Mutating a nanobody against a Plectus sambesii CARD protein

The target is a CARD domain-containing protein from Plectus sambesii, and the sequence used may be only one domain of it.

Target sequence: MDDLKRRAIARYIDSFAKSMEAVQVMDHLQFDLLKPEDVAEVNAEATRHKRARKLIEILYGKREDSEPFEKFEAALQKTEGHKAFAREIRQALNELHDSPPADPPLTQH

Starting nanobody (VHH): QVQLVESGGGLVQAGGSLRLSCAASGSVSSIYEMGWYRQAPGKQRELVAAIILDFYTSYADSVKGRFTLSRDNAKNTVYLQMNSLKPEDTAVYYCNVGSRRSYWGQGTQVTVSS

Predicted starting complex, target first:
């Protein structure tokens, strides 16, 4: 995954950990992006929080040419109650692309 | 609020090494990214290295294999080990912490002479 796309997702990690149903989202990724072992790793986590973080960790490791960000965005759009997440990560990516990080504070002369 | 303390910059000859450190304090519970940016005179600030979500480390292509970013397990402190330094690495290096807001250190000068 491209580094700006990783950073866009990371901005919302607390929201994903709190509210994303990783197992439901994976239902839209299993036959294209995720291998059976990826699905097993997510399912092995004991809590929603840990499952969400594991899915994001796996997505971070996918090659950019497999379009993991775009497929994750589409999976969120297809998952009931998750459409807001898809808009949020797209907006974050657009903001990162158009607006470099804020300048550091000026040092004294 | 997050406060950052940077150290470890200086002057070194090409091929030499430096180690930068950055300690974060204050409201550190929501930090999702820690790392280093650099800015040379007349250039845009660029990412050097960052640890994202405690499991992914990103490096700029120009520093891969020469620089190593690490984190102290007991502290909110990151270290940048800079080996095989080149004159092109000359810049002010800024610690950066990502949480709800972006926080920046004051910068430390690294100068690599040929």
């Amino acid at each position: 995954m491209d580094d700006l796309k990783r950073r866009a997702i990371a901005r919302y990690i607390d929201s994903f950990a709190k509210s994303m149903e990783a197992v439901q989202v994976m239902d839209h990724l299993q036959f294209d992006l995720l291998k059976p072992e990826d699905v097993a790793e997510v399912n092995a986590e004991a809590t929603r929080h840990k499952r969400a973080r594991k899915l994001i960790e796996i997505l971070y490791g996918k090659r950019e040419d497999s379009e993991p960000f775009e497929k994750f965005e589409a999976a969120l759009q297809k998952t009931e109650g998750h459409k807001a997440f898809a808009r949020e990560i797209r907006q974050a990516l657009n903001e990162l692309h158009d607006s470099p990080p804020a300048d550091p504070p000026l040092t004294q002369h | 609020q997050v406060q950052l303390v940077e150290s470890g910059g200086g002057l070194v000859q090409a091929g030499g090494s430096l180690r930068l450190s950055c300690a974060a304090s204050g409201s550190v519970s929501s930090i999702y990214e820690m790392g280093w940016y650099r800015q040379a005179p007349g250039k845009q600030r660029e990412l050097v290295a960052a640890i994202i979500l405690d499991f992914y480390t990103s490096y700029a292509d120009s520093v891969k294999g020469r620089f190593t970013l690490s984190r102290d397990n007991a502290k909110n402190t990151v270290y940048l080990q800079m080996n095989s330094l080149k004159p092109e690495d000359t810049a002010v290096y800024y610690c950066n912490v990502g949480s709800r807001r972006s926080y920046w250190g004051q910068g430390t000068q690294v100068t690599v002479s040929s």

The site is a helical surface that includes target Asp3, Arg6, Arg7, Ala10, Arg11, Ile13, Asp14, Arg53, Glu57 and Tyr60, along with a proline-rich loop around Asp103. The starting binder meets the helices mainly through CDR1 and CDR2, and the loop through its framework. Numbering is sequential along each chain and follows no antibody scheme. All structures and outcomes here are computed predictions, and none has been measured.

1. Binder Tyr32 to Trp and Ile52 to Asp are made together in the starting design, which is the first reference. Tyr32 in CDR1 rests against target Ala10 and Arg11, and Ile52 in CDR2 against target Tyr60. The variant is a poorer predicted binder and is dropped. It has no reliable placement on the target. Putting a charge into a nonpolar contact may be costly, but the two mutations cannot be judged separately.

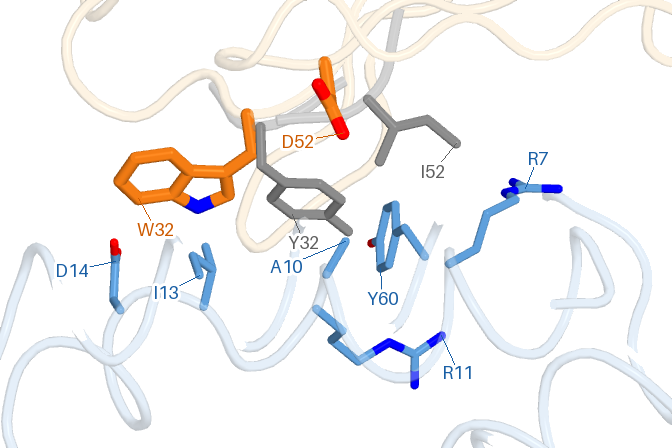
Tyr32 to Trp and Ile52 to Asp, overlaid on the earlier pose near target Ala10, Arg11 and Tyr60, with old side chains gray, new ones orange and target residues blue. In every panel, a dashed line is a polar contact in that particular model; the text counts only contacts that most of the models share.

2. This round pairs Ile52 to Leu with Tyr56 to Trp in the binder's CDR2. Ile52 touches target Tyr60, while Tyr56 lies against target Arg6 and Tyr60 and hydrogen-bonds to Asp3 and Arg6. The pair outperforms the start in silico and becomes the reference. Leu52 reaches target Arg6, Arg7 and Tyr60, and Trp56 gives up the hydrogen bonds while covering target Arg6, Tyr60 and Gly61. Broader packing plausibly outweighs the lost bonds, though neither mutation can take the credit alone.

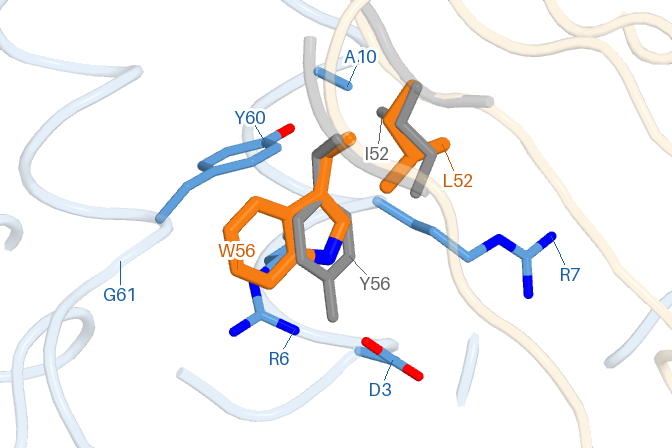
Ile52 to Leu and Tyr56 to Trp, with target Asp3, Arg6, Arg7, Tyr60 and Gly61.

3. Binder Trp56 to Phe changes the ring that covers target Arg6, Tyr60 and Gly61. The result underperforms in silico, so Trp stays. No dependable pose emerges, but the smaller ring probably spans less of this patch than the indole does.

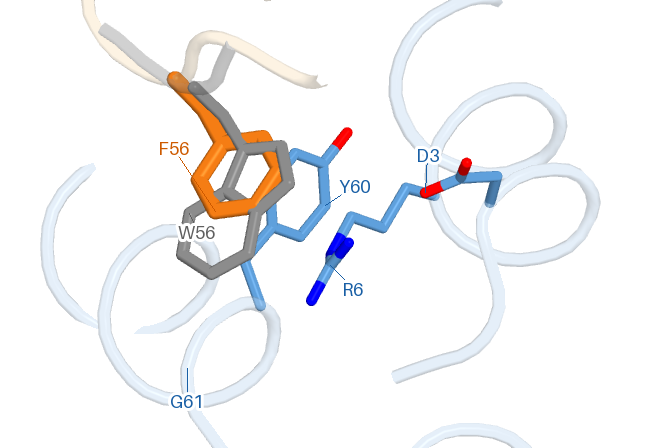
Trp56 to Phe beside target Arg6, Tyr60 and Gly61.

4. Binder Ala50 to Leu enlarges a CDR2 residue that has no consistent contact with the target. This design is a much better predicted binder and takes over as the reference. Leu50 now lies against target Arg7. Arginine has a nonpolar stem below its charged tip, and leucine likely fills space beside that long side chain that alanine leaves empty.

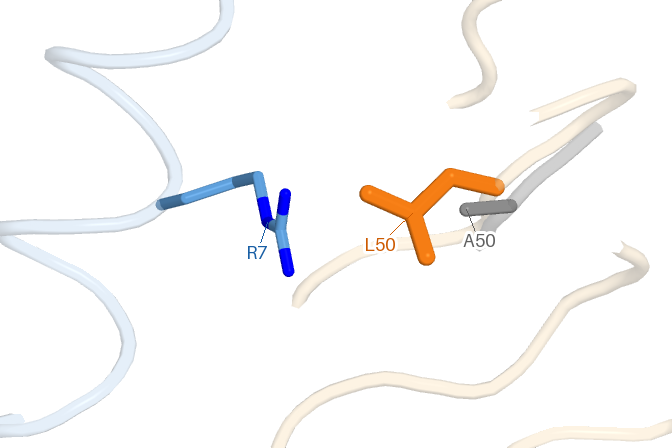
Ala50 to Leu next to target Arg7.

5. Leu50 to Ser and Leu52 to Tyr enter the binder together. Both leucines touch target Arg7, and Leu52 also meets target Arg6 and Tyr60. The variant underperforms by a wide margin in silico, and both leucines are kept. Its position on the target is uncertain. Lost nonpolar surface at 50, extra bulk at 52, or both could be responsible.

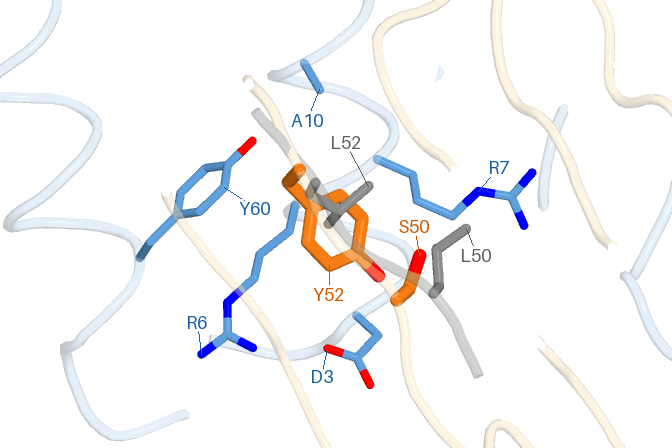
Leu50 to Ser and Leu52 to Tyr, with target Arg6, Arg7 and Tyr60.

6. Binder Leu53 to Glu alters a CDR2 residue that sits against target Ala10, Ile13 and Tyr60 and makes a backbone hydrogen bond with target Arg53. Predicted binding is much poorer, and the reference stands. The variant finds no well-defined pose, perhaps because a carboxylate would have to shed water to occupy this largely nonpolar patch.

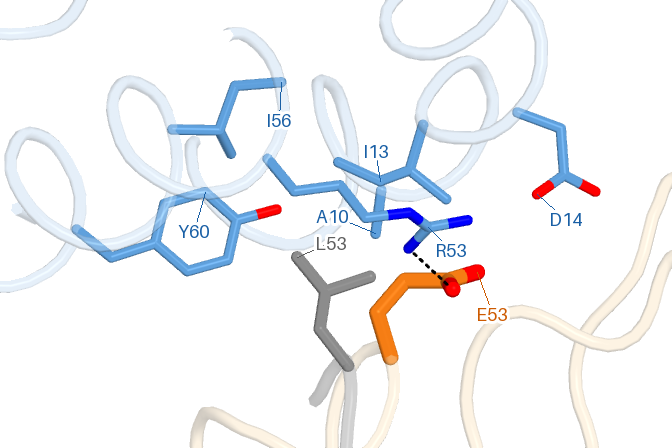
Leu53 to Glu among target Ala10, Ile13, Arg53 and Tyr60.

7. Leu53 to Val puts a shorter nonpolar side chain at the same binder position, facing target Ala10, Ile13 and Tyr60. It is a much poorer predicted binder, so Leu53 remains. Valine keeps target Ala10 and Ile13 but loses Tyr60 and the backbone bond to Arg53. Binder Asp54 gains a salt bridge with target Arg53, and binder Phe55 meets target Ile56, without making up the difference. The patch seems to need leucine's reach as well as its nonpolar character.

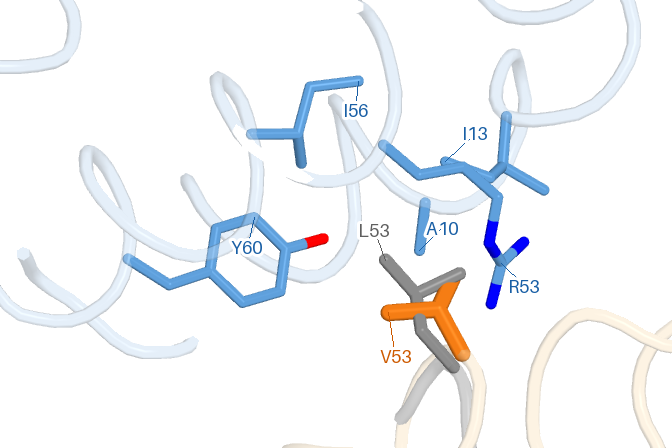
Leu53 to Val, with target Ala10, Ile13, Arg53, Ile56 and Tyr60.

8. Binder Leu52 to Phe places a ring where leucine meets target Arg6, Arg7 and Tyr60. In silico it falls far short of the reference and is discarded. No trustworthy pose is available, but a rigid, larger side chain may fit badly between these residues.

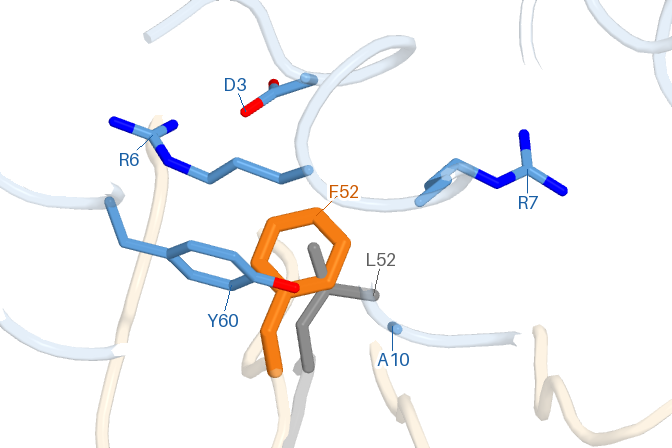
Leu52 to Phe near target Arg6, Arg7 and Tyr60.

9. Binder Trp56 to Glu exchanges the indole over target Arg6, Tyr60 and Gly61 for an acid. The variant is a far poorer predicted binder and is set aside. Its placement is unresolved. Glutamate could in principle pair with target Arg6, but charge is apparently no substitute for a broad ring here.

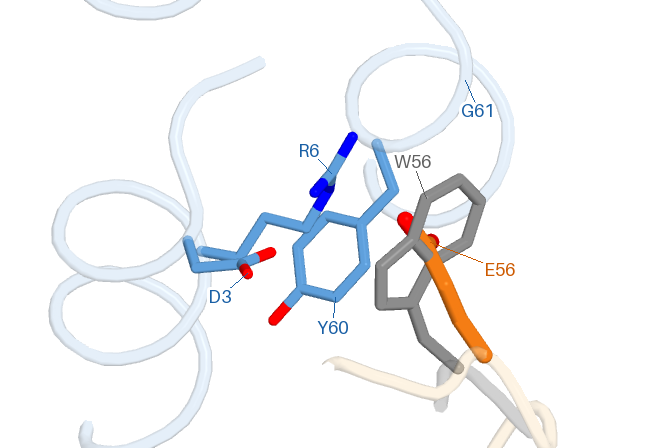
Trp56 to Glu, overlaid on the earlier pose beside target Asp3, Arg6, Tyr60 and Gly61.

10. Binder Ser30 to Lys lengthens a CDR1 residue that only grazes target Asp14. The mutation heavily underperforms in silico, and Ser30 is retained. Yet Lys30 rests on target Asp14 and forms a salt bridge with it, while binder Tyr32 gains contact with target Ile13 and a hydrogen bond to Asp14. These contacts look favorable and do not explain the result.

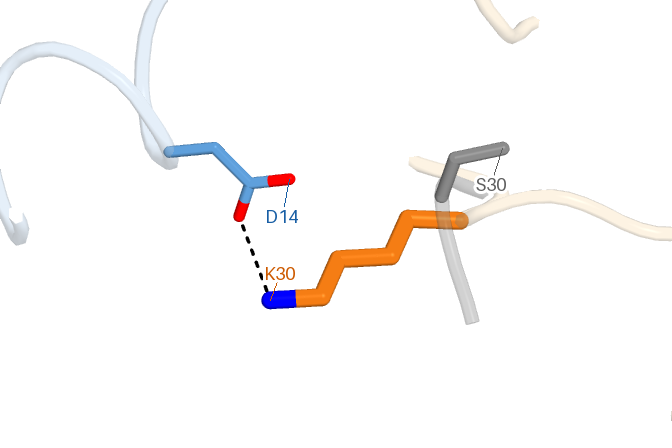
Ser30 to Lys next to target Asp14.

11. Binder Trp56 to Met offers a flexible nonpolar chain to target Arg6, Tyr60 and Gly61 in place of the indole. This is a much poorer predicted binder, leaving the reference unchanged. The model cannot place it reliably. Taken with Phe and Glu, the result suggests that a large, flat surface matters more here than nonpolar character alone.

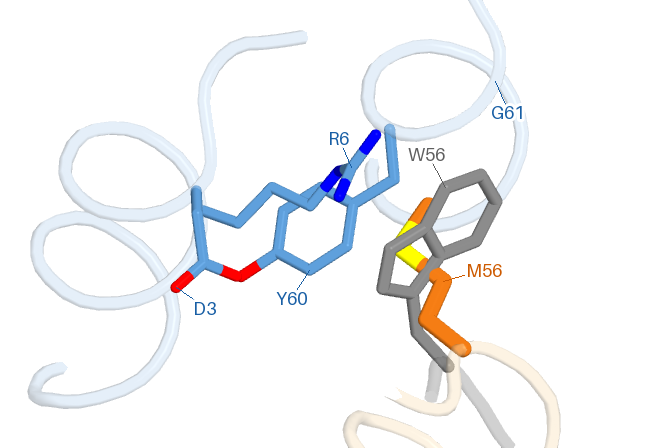
Trp56 to Met, with target Arg6, Tyr60 and Gly61.

12. Binder Gly98 to Lys adds a side chain at a CDR3 position with no stable target contact. The variant outperforms the reference in silico and replaces it. Lys98 sits near target Arg7, a like charge. Binder Arg45 loses its hydrogen bond to the backbone of target Ala102 and its packing against Asp103, and binder Tyr94 leaves target Pro104. None of this accounts for the gain, so its cause remains open.

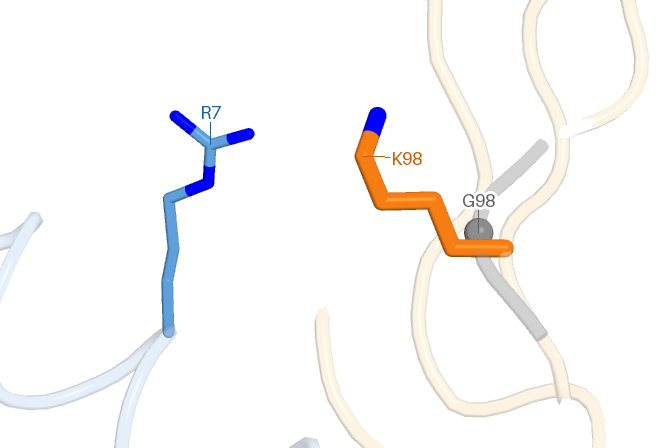
Gly98 to Lys near target Arg7.

13. Binder Leu52 to Tyr is now made alone, at the position touching target Arg6, Arg7 and Tyr60. It proves a far poorer predicted binder, and Leu52 stays. Tyrosine keeps the arginine contacts but loses target Tyr60, while binder Trp104 picks up target Pro104. As with Phe, an aromatic ring seems the wrong shape for the space leucine occupies.

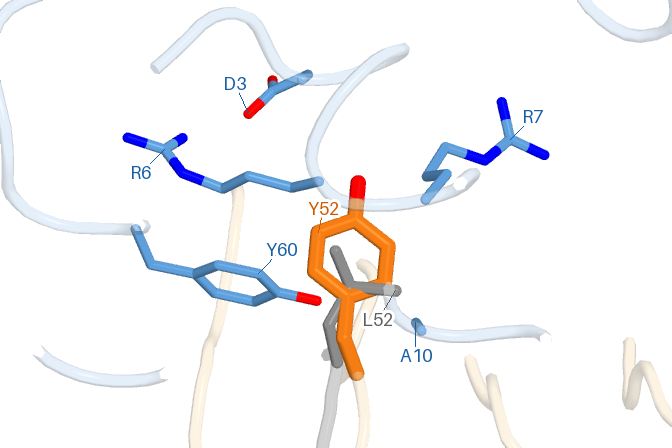
Leu52 to Tyr among target Arg6, Arg7 and Tyr60.

14. Binder Glu33 to Tyr replaces the CDR1 acid that forms a salt bridge with target Arg7. The design strongly underperforms in silico and is not kept. Tyr33 only brushes target Arg7 and Ala10. Binder Arg45 and Trp104 gain contacts along the target's C-terminal stretch, and binder Lys98 is no longer close to target Arg7. Losing the salt bridge probably outweighs all of these shifts.

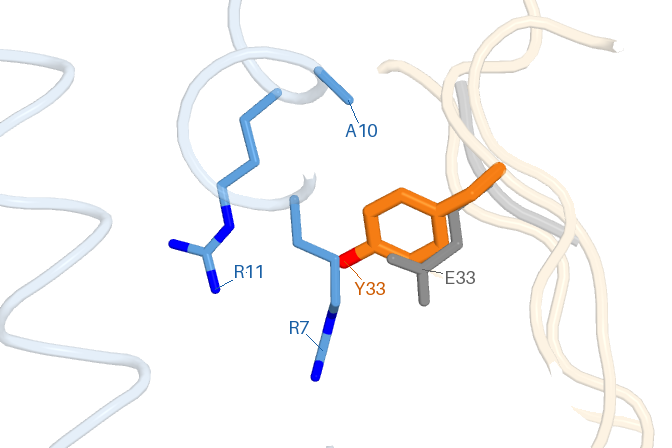
Glu33 to Tyr, with target Arg7, Ala10 and Arg11.

15. Binder Val28 to Thr introduces a hydroxyl at a CDR1 position with no regular target contact. The variant performs about the same in silico, so the reference is kept. Thr28 also stays clear of the target, which likely explains the tolerance, although binder Trp104 gains a contact with target Pro105.

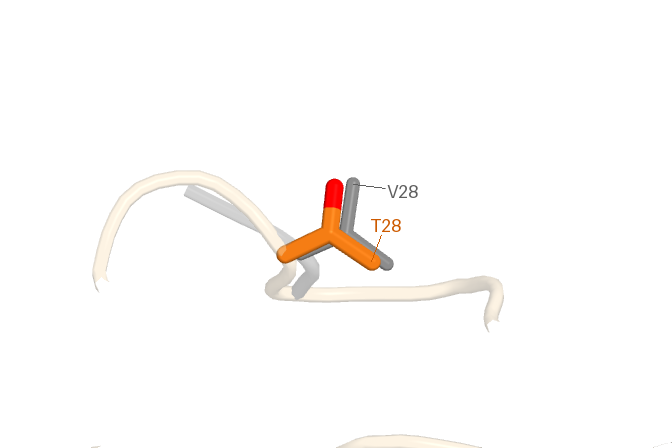
Val28 to Thr, with no target residue near enough to draw.

16. Binder Ser102 to Thr adds a methyl group to a CDR3 residue in glancing contact with target Asp103. Predicted binding is essentially unchanged, and Ser102 stays. Thr102 makes no persistent target contact, suggesting that the original one contributes little.

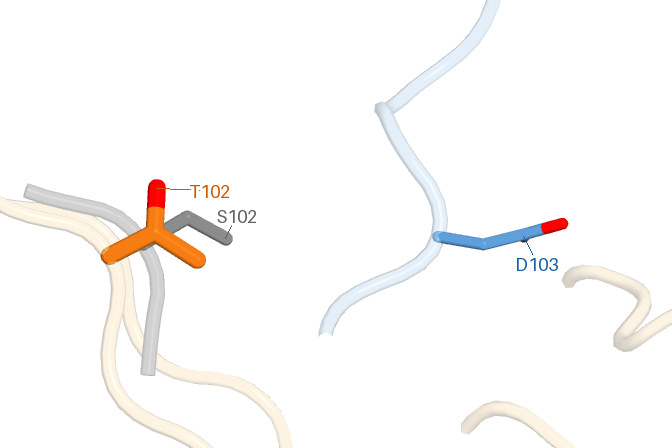
Ser102 to Thr beside target Asp103.

The best design overall comes from round 12 and carries Ala50 to Leu, Ile52 to Leu, Tyr56 to Trp and Gly98 to Lys. It is a far better predicted binder than the start, and its interface is modelled with confidence.

Final sequence: QVQLVESGGGLVQAGGSLRLSCAASGSVSSIYEMGWYRQAPGKQRELVALILLDFWTSYADSVKGRFTLSRDNAKNTVYLQMNSLKPEDTAVYYCNVKSRRSYWGQGTQVTVSS

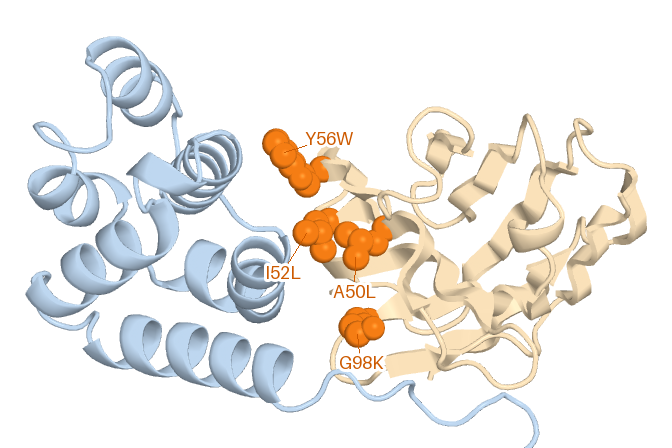
The whole final complex, with the target pale blue, the binder pale orange and side chains that differ from the start as orange spheres.

The predictions favor a binder that covers the target's helices with closely fitted nonpolar side chains from CDR2. Binder Leu50 lies along target Arg7, Leu52 fits among target Arg6, Arg7 and Tyr60, and Leu53 spans target Ala10, Ile13 and Tyr60. At binder position 56, the broad ring of Trp is preferred to Phe, Met or Glu. An acid at binder position 33 is favored as the partner of target Arg7, and Lys at 98 helps for reasons the contacts do not reveal.

Binder Tyr32 and Phe55 add packing, Tyr37 and Ser58 supply hydrogen bonds, and Arg45 and Trp104 meet the target loop. None of these is mutated alone, so their individual value is unknown. Conservative changes at binder positions 28 and 102 make little difference.

In the binder, the predictions argue against aromatic rings at 52, a shorter or acidic residue at 53, a smaller side chain at 56 and trading Glu33 for Tyr. They also disfavor Lys at 30 despite its salt bridge, so an added contact is not enough by itself to make a better predicted binder.